The surface that the binder covered was built mostly from helices and loops: a helix near the target's N-terminus, another near its C-terminus, and the loops beside them. The target was a bacterial peptide methionine sulfoxide reductase, and the binder was an antibody Fv. Every structure and every shift in binding came from computation, not from experiment.

Target sequence: MASGPKPQYLLRLDELTDGYSVVLYGNKKWGATKTTFTGGRSTKFYAEALDGSDFISLNLYRTRNGPKLKPCEMPAEKVIDFLKNYICFDQP

Starting binder: VH: EVQLLESGGGLVQPGGSLRLSCAASGFTFSSKWMSWVRQAPGKGLELVSDIPNSSSPTATYYSDSVKDRFTISRDDSKNTLYLQMNSLRAEDTAVYYCTVEKADEFAYWGQGTLVTVSS VL: DIQLTQSPSSLSASVGDRVTITCRASQSLEDMGLYFLHWYQQKPGKAPKLLIYRASKLESGVPSRFSGSGSGTDFTLTISSLQPEDFATYYCQHSLWTPWTFGGGTKVEIK

Predicted structure:
């Protein structure tokens, strides 16, 4: 079945389960929380390095014009890099 | 220092097979999306395939020109990327580059390995 | 598929010249205020090397005479003062949607 184009960072956000999880990014452990509202049309994502050195914060809204990712007071490229390159900590 | 070293190229007849390897070092291999990009002699660049990092269930990508003939794979325990090339055609003649995707750009490239498909 | 058209396909220039290369996309490469367009340099017999990412960001180790600009569908790579080592072929590449594609290249030759 053919599917339309999807930016990799959106796929990576969707691949995380809702709730809290630990991921690896930048050779550090991060606590990441994904909360989905309104039947999946709104997502809040927050992650913080467990050593307290950095954080990621964003909202995602799924509109009829497609998904809109809104970084919370940080550059969009910071959140895109995180989403693409995290590793699930408890994956085999 | 990031290093990528391709191997496995050579001369092969149409319909034949080759397996390319790319030995990687200097970065966390399992976290990175990896790609093969090729360049036919005197021509431009073409993305052949890419493969997600080890924790992503996203399907691998293949260009239409190689779909169902080429298979990309990775072995994170050996820090090695592979390209299995079957049913080779003359138009597959190219230098094949192993690349690392950073966010979405091809940040590091190997030296390339030449595949020549000729009678 | 998003097509990238580079111009010129080749040019001749002298050391010290200001060189401008353009890349036009068949549709906008903008998302979230970012431009998903990158520039590479390739010398004969060598692998491509990333120069500029996201239209305007200079890759580490790349000389400051290289710069990128543009928006939407129209992008420019500029070499402010051409050096002997800059004679090469330059490619643009987009990473917005699959398939990621490259422009046809611009060959910069010594006059």
């Amino acid at each position: 079945m053919a599917s339309g184009p999807k930016p990799q960072y959106l796929l990576r956000l969707d691949e995380l389960t809702d709730g809290y999880s630990v991921v690896l990014y930048g050779n550090k452990k991060w606590g990441a929380t994904k909360t989905t509202f309104t039947g999946g049309r709104s997502t809040k994502f927050y992650a913080e390095a467990l050593d307290g050195s950095d954080f990621i914060s964003l909202n995602l809204y799924r509109t009829r014009n497609g998904p809109k990712l809104k970084p919370c007071e940080m550059p969009a490229e910071k959140v895109i890099d995180f989403l693409k390159n995290y590793i699930c900590f408890d994956q085999p | 220092e990031v290093q990528l070293l391709e191997s496995g190229g050579g001369l092969v007849q149409p319909g034949g097979s080759l397996r390319l390897s790319c030995a990687a070092s200097g970065f966390t291999f399992s976290s990175k999306w990896m790609s093969w990009v090729r360049q036919a002699p005197g021509k431009g660049l073409e993305l052949v395939s890419d493969i997600p990092n080890s924790s992503s269930p996203t399907a691998t990508y293949y260009s239409d020109s190689v779909k169902d003939r080429f298979t990309i794979s990775r072995d994170d325990s050996k820090n090695t990327l592979y390209l299995q090339m079957n049913s080779l055609r003359a138009e597959d003649t190219a230098v094949y580059y192993c690349t690392v995707e950073k966010a979405d750009e091809f940040a590091y490239w190997g030296q390339g390995t030449l595949v020549t498909v000729s009678s | 598929d998003i097509q990238l058209t580079q111009s010129p396909s080749s040019l001749s220039a002298s050391v010290g010249d200001r060189v401008t290369i353009t890349c036009r996309a068949s549709q906008s490469l903008e998302d979230m205020g970012l431009y998903f367009l990158h520039w590479y340099q390739q010398k004969p017999g060598k692998a491509p090397k990333l120069l500029i990412y996201r239209a305007s960001k200079l890759e580490s180790g790349v000389p400051s005479r290289f710069s990128g600009s543009g928006s939407g569908t129209d992008f420019t790579l500029t070499i402010s003062s051409l050096q002997p080592e800059d004679f090469a072929t330059y490619y643009c590449q987009h990473s917005l949607w699959t398939p990621w594609t490259f422009g046809g290249g611009t060959k910069v030759e010594i006059k």

Binder residues are marked HC or LC, for heavy or light chain, and unmarked residues belong to the target. Numbering is sequential along each chain. At the outset, the HC loops lay over Gln8, Arg12, Glu15 and the stretch from Lys84 to Cys88, while the LC loops reached Pro5, Tyr9, Glu77 and Ile80. Each candidate was made from, and compared with, the best design so far, which we'll call the baseline.

## Candidate 1: LC position 32

According to the prediction, LC p.Met32Leu made the binder no better or worse at holding the target. The methionine in CDR-L1 had rested against Tyr9, Leu69 and Ile80. Leucine kept those partners and added Ala76, so either hydrophobic side chain seemed to suit this greasy patch. The baseline stood.

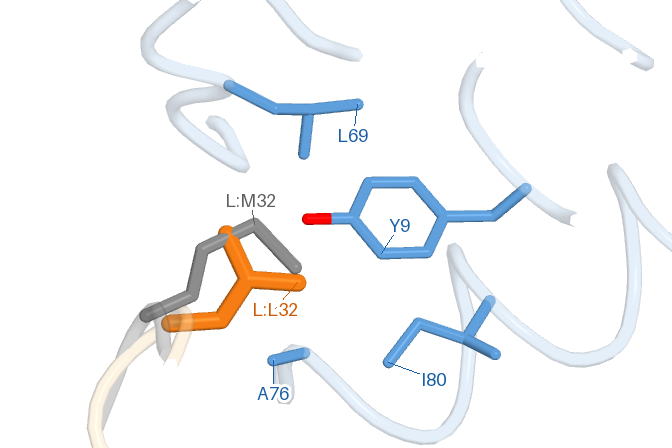
LC p.Met32Leu beside Tyr9, Leu69, Ala76 and Ile80, with the old side chain gray, the new one orange and target residues blue. These views use one predicted model apiece and draw its polar contacts as dashes; the discussion ignores those that don't recur across predictions.

## Candidate 2: HC position 30

Here HC p.Ser30Arg raised predicted binding. Serine in CDR-H1 had only grazed Ile87, whereas arginine, with its long aliphatic stem, lay against it. In CDR-H3, the HC Lys102 backbone also gained a hydrogen bond to Lys84, and HC Ala103 met Asp81. Which change mattered was unclear, but this became the baseline.

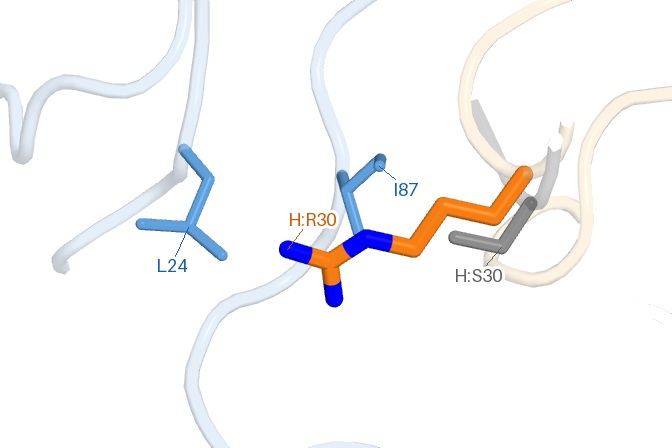
HC p.Ser30Arg with target Leu24 and Ile87.

## Candidate 3: LC position 96

All told, the LC p.Leu96Gly variant bound more weakly in the model. The CDR-L3 leucine had just brushed Pro7, and glycine made no lasting contact. LC Trp97 picked up Gly4, but LC Phe36 lost Tyr9 and HC Ala103 lost Asp81. Removing the side chain may have loosened the loop, and the mutation was dropped.

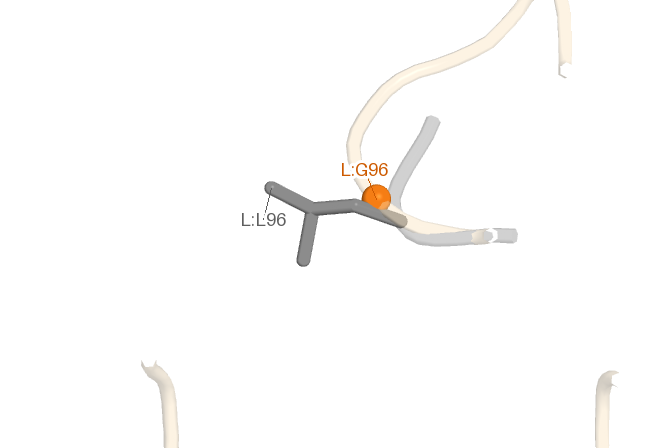
LC p.Leu96Gly, with no target residue near enough to be drawn.

## Candidate 4: HC position 30

Given HC p.Arg30Lys, the variant was expected to roughly equal the baseline. Lysine leaned on Ile87 as arginine had, suggesting that arginine's guanidinium group was not essential. Arginine stayed.

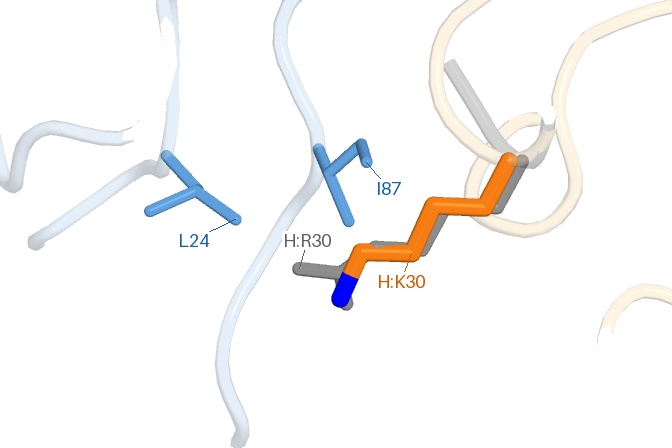
HC p.Arg30Lys near target Leu24 and Ile87.

## Candidate 5: LC position 96

With LC p.Leu96Lys on the binder, predicted affinity about matched the baseline. Lysine skimmed Pro7, like leucine. The Tyr9 and Asp81 contacts lost with glycine disappeared here too, so their loss alone could not explain glycine's result. Perhaps the loop simply benefited from a sizeable side chain. Leucine was retained.

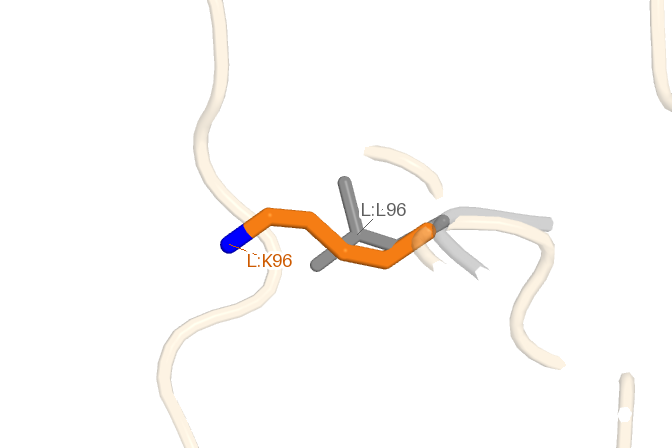
LC p.Leu96Lys, with no target residue within drawing range.

## Candidate 6: HC position 104

Introduced into the binder, HC p.Asp104Ser improved the computed affinity. Neither residue at this CDR-H3 position held a steady contact with the target, and the HC Ala103 backbone actually lost its hydrogen bond to Lys84. The contacts did not explain the gain, though shedding a charge might have helped indirectly. The mutation joined HC Arg30 in the baseline.

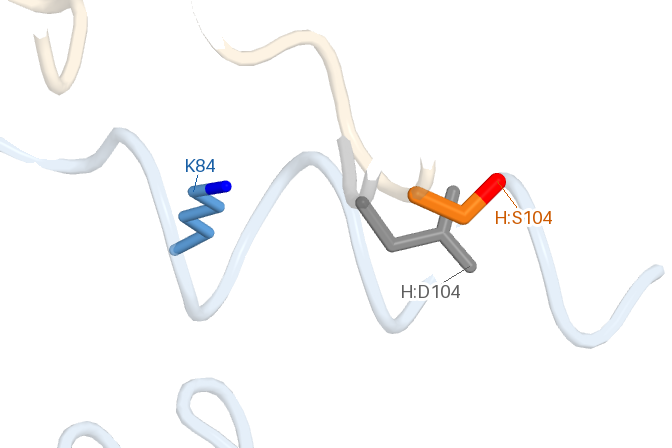
HC p.Asp104Ser with target Lys84.

## Candidate 7: LC position 97

The prediction had LC p.Trp97Val holding the target about as well as the baseline. Valine covered the same stretch as tryptophan, Pro5, Lys6 and Pro7, although LC Phe36 slipped off Tyr9. A large aromatic ring apparently was not required against this proline-rich loop. The baseline was unchanged.

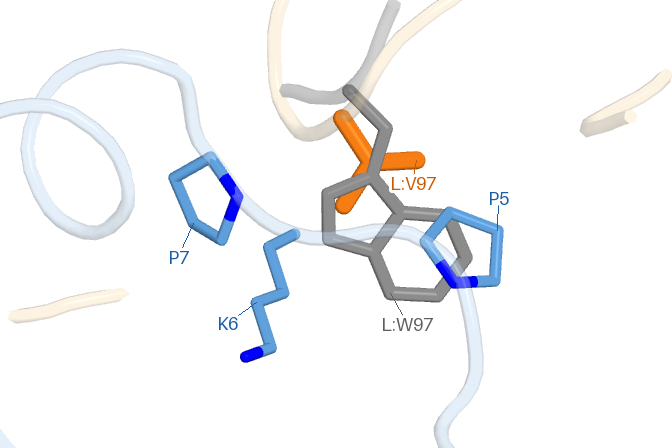
LC p.Trp97Val beside target Pro5, Lys6 and Pro7.

## Candidate 8: HC position 53

Here HC p.Asn53Thr lowered predicted binding. The CDR-H2 asparagine had hydrogen-bonded to the backbone of Lys84 and Tyr86. Threonine, shorter and lacking the amide, made only glancing contacts. HC Ser31 also lost Ile87, and HC Pro57 and HC Thr58 loosened their hold on Glu15. The amide probably helped anchor the whole loop, and it was kept.

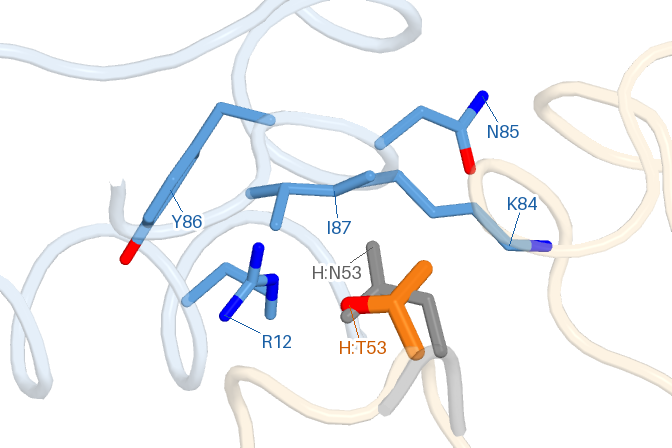
HC p.Asn53Thr among target Arg12, Lys84, Asn85, Tyr86 and Ile87.

## Candidate 9: HC position 30, LC positions 34 and 98

All told, the variant carrying HC p.Arg30Leu, LC p.Leu34Asn and LC p.Thr98Ile was predicted to bind much like the baseline. HC Leu30 still sat against Ile87. LC Asn34 gave up leucine's packing on Ala76 and Glu77, merely brushing Ala76, and LC Ile98 stayed as marginal to Lys6 and Gln8 as threonine had been. Gains and losses could have cancelled, and none of these mutations went forward.

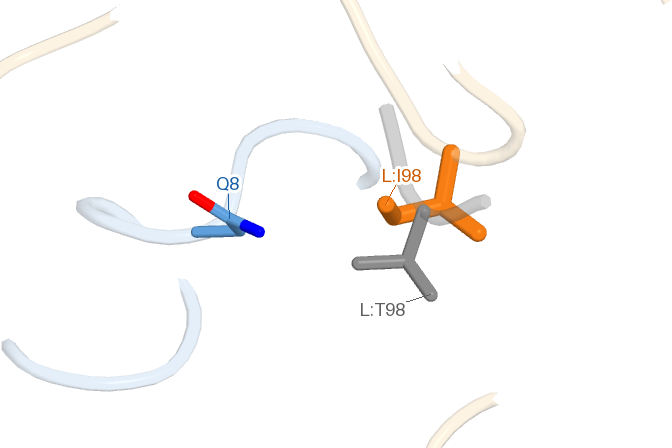
LC p.Thr98Ile with target Gln8.

## Candidate 10: HC position 30

Given HC p.Arg30Val, binding was expected to stay about level with the baseline. Valine hardly reached Ile87, much like the original serine, yet it did as well as arginine. So neither close packing on Ile87 nor positive charge readily explained the earlier gain. Arginine remained.

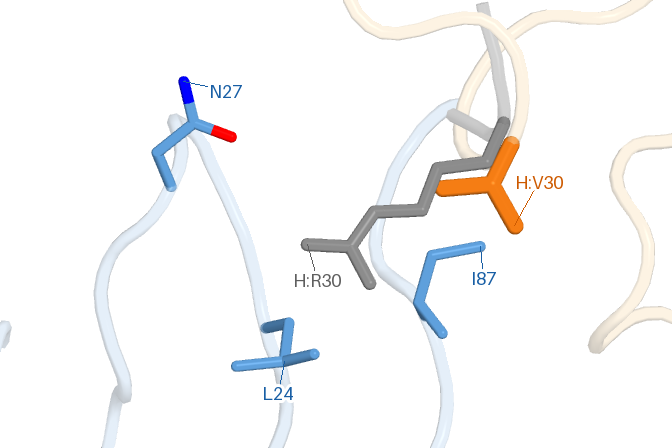
HC p.Arg30Val near target Leu24, Asn27 and Ile87.

## Candidate 11: HC position 57

With HC p.Pro57Glu on the binder, modelled affinity was essentially unchanged. Proline had nestled against Glu15. Glutamate did too, and added a hydrogen bond through its backbone, which in proline has no amide hydrogen to donate. Repulsion between the carboxylates may have offset that benefit. The mutation was not adopted.

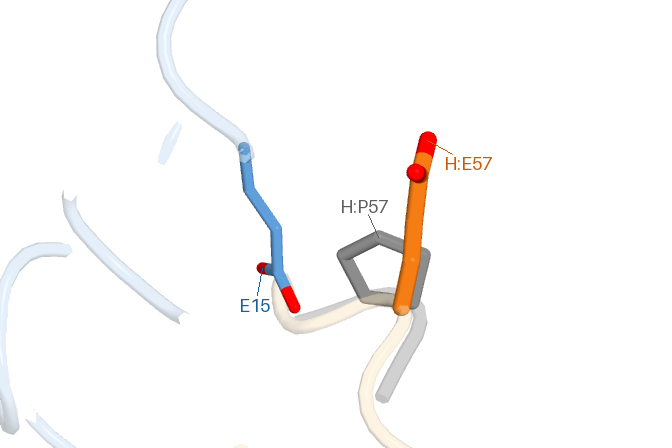
HC p.Pro57Glu beside target Glu15.

## Candidate 12: HC positions 33, 57 and 58

Introduced together, HC p.Trp33Phe, HC p.Pro57Phe and HC p.Thr58Ile improved the predicted affinity. HC Phe33 kept tryptophan's packing on Gln8, Arg12 and Lys84, without its hydrogen bond to the Lys84 backbone. HC Phe57 traded packing on Glu15 for a bond through its own backbone. HC Ile58 lost threonine's side-chain bond to Glu15, kept the backbone one, and settled against Leu11 and Arg12.

Elsewhere, HC Lys32 engaged Asn85, while CDR-H3 shed contacts with Gln8, Asp81 and Lys84. The added hydrophobic packing was a plausible contributor, but no single mutation could be credited. All three entered the baseline.

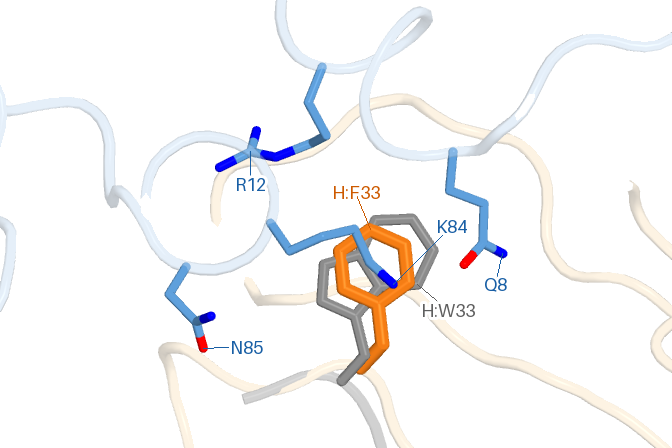
HC p.Trp33Phe with target Gln8, Arg12, Lys84 and Asn85.

## Candidate 13: HC position 53

According to the prediction, HC p.Asn53Ile made the binder far worse at holding the target. Isoleucine's side chain cannot hydrogen-bond, so the links to the Lys84 and Tyr86 backbone vanished, along with packing on Ile87. HC Lys32 let go of Asn85, and HC Ser55 of Tyr86. New contacts from isoleucine to Arg12, and from CDR-H3, did not compensate. As with threonine, the missing amide was the likely cause, and asparagine stayed.

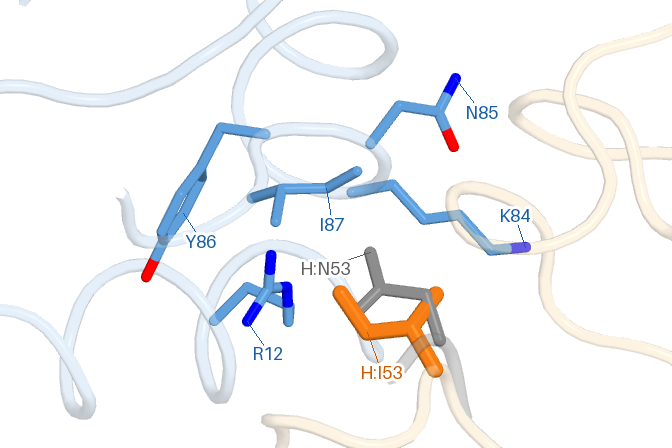
HC p.Asn53Ile among target Arg12, Lys84, Asn85, Tyr86 and Ile87.

## Candidate 14: HC position 28

Here HC p.Thr28Asn kept predicted binding steady. This CDR-H1 threonine had hydrogen-bonded to Asn27 in the starting design, but by now only brushed it, and asparagine did the same. The position looked peripheral, and the baseline stood.

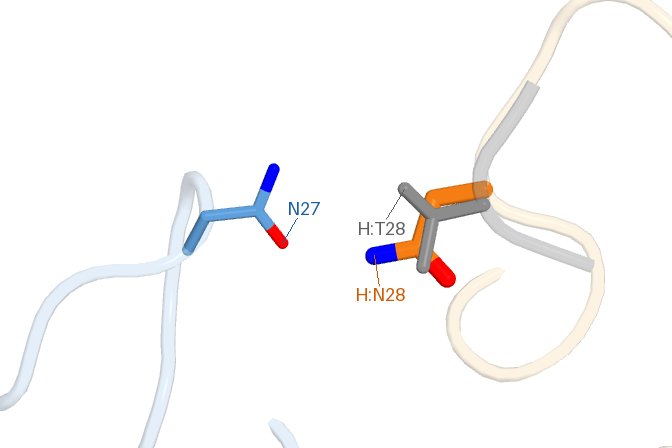
HC p.Thr28Asn beside target Asn27.

## Candidate 15: HC position 50

All told, the HC p.Asp50Trp variant was computed to bind more weakly. The CDR-H2 aspartate had made scant contact with Gln8. Tryptophan pressed against it, as did LC Trp100, and HC Ala103 regained its bond to Lys84, but the HC Ile58 backbone lost its bond to Glu15. The bulky ring may have nudged CDR-H2 out of place. Aspartate was retained.

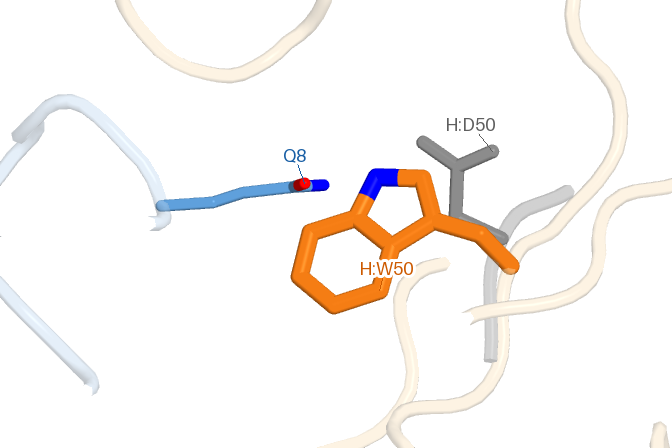
HC p.Asp50Trp with target Gln8.

## Candidate 16: HC positions 55 and 57, LC position 96

Given HC p.Ser55Asn, HC p.Phe57Thr and LC p.Leu96Thr, the variant was expected to fall short of the baseline. HC Ser55 had hydrogen-bonded to the backbone of Tyr86 and Cys88 and fitted against Ile87 and Cys88, whereas the larger asparagine only skimmed that loop. HC Thr57 added a bond to Glu15, and LC Thr96 remained marginal.

Although bonds to Gln8 and Lys84 appeared elsewhere, HC Ser56 lost its packing on Arg12 and HC Ile58 its bond to Glu15. Losing the serine was a reasonable suspect, but it was never tested alone. The set was dropped.

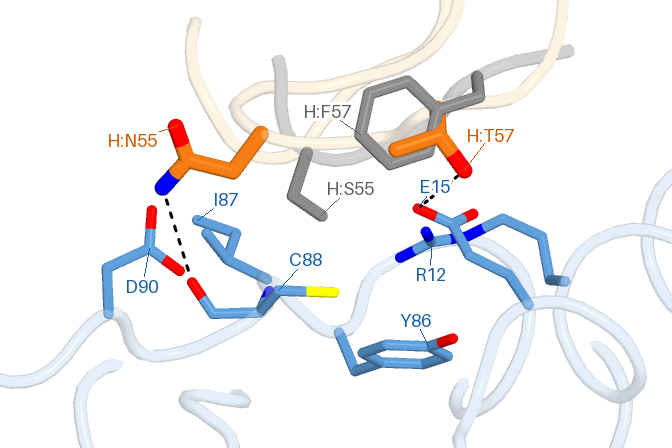
HC p.Ser55Asn and HC p.Phe57Thr with target Arg12, Glu15, Tyr86, Ile87, Cys88 and Asp90.

## Candidate 17: HC position 32

With HC p.Lys32Arg on the binder, predicted affinity decreased relative to the baseline. The CDR-H1 lysine had both packed against Asn85 and hydrogen-bonded to it. Arginine kept the packing but exchanged the bond for a salt bridge to Asp81. Despite other new contacts, this seemed a poor trade, perhaps because exposed salt bridges compete with water. Lysine was kept.

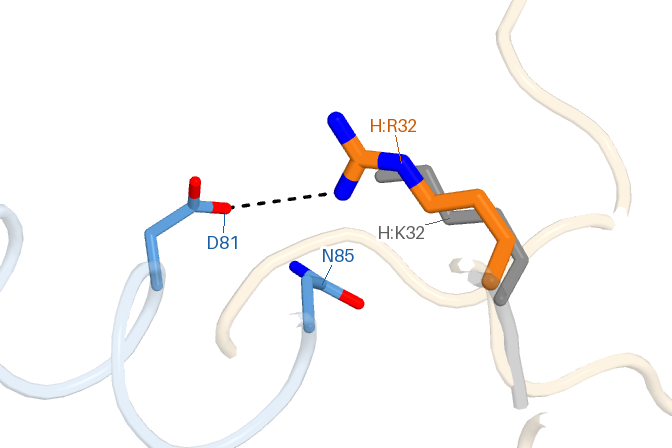
HC p.Lys32Arg near target Asp81 and Asn85.

## The final design and its target

The best design overall was candidate 12, carrying HC p.Ser30Arg, HC p.Trp33Phe, HC p.Pro57Phe, HC p.Thr58Ile and HC p.Asp104Ser. It was predicted to bind far better than the start, and its interface was modelled with confidence.

Final binder: VH: EVQLLESGGGLVQPGGSLRLSCAASGFTFRSKFMSWVRQAPGKGLELVSDIPNSSSFIATYYSDSVKDRFTISRDDSKNTLYLQMNSLRAEDTAVYYCTVEKASEFAYWGQGTLVTVSS VL: DIQLTQSPSSLSASVGDRVTITCRASQSLEDMGLYFLHWYQQKPGKAPKLLIYRASKLESGVPSRFSGSGSGTDFTLTISSLQPEDFATYYCQHSLWTPWTFGGGTKVEIK

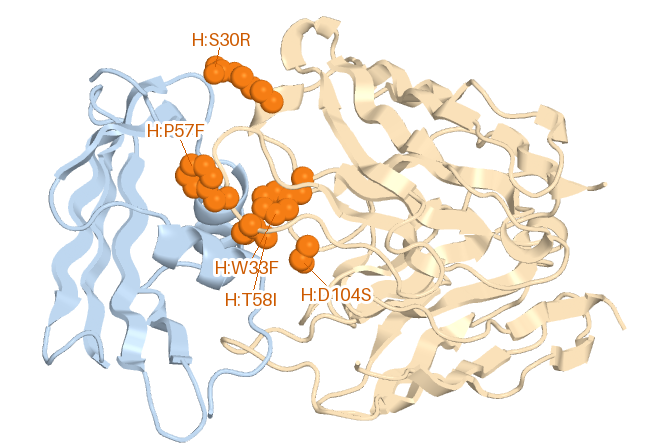
The whole final complex, with the target pale blue, the binder pale orange and side chains that differ from the start as orange spheres.

So what did this target want? Most clearly, the predictions favored small polar partners for its backbone from Lys84 to Cys88: asparagine at HC 53 and, less certainly, serine at HC 55. They preferred lysine to arginine at HC 32, facing Asn85. Along the N-terminal helix, they favored HC Phe33, HC Phe57 and HC Ile58 as a set, combining hydrophobic packing with backbone bonds to Glu15.

The patch around Tyr9, Leu69 and Ile80 accepted methionine or leucine at LC 32, and the proline-rich loop took tryptophan or valine at LC 97. Salt bridges from HC Glu101 to Lys84 and LC Arg54 to Glu77 persisted, though neither was tested. At the edges, serine beat aspartate at HC 104, and arginine, lysine or valine served at HC 30.

The predictions argued against replacing the HC 53 amide, putting tryptophan at HC 50 or stripping LC 96 down to glycine. Extra contacts alone were no assurance of stronger predicted binding, especially when CDR-H2 lost hydrogen bonds in exchange.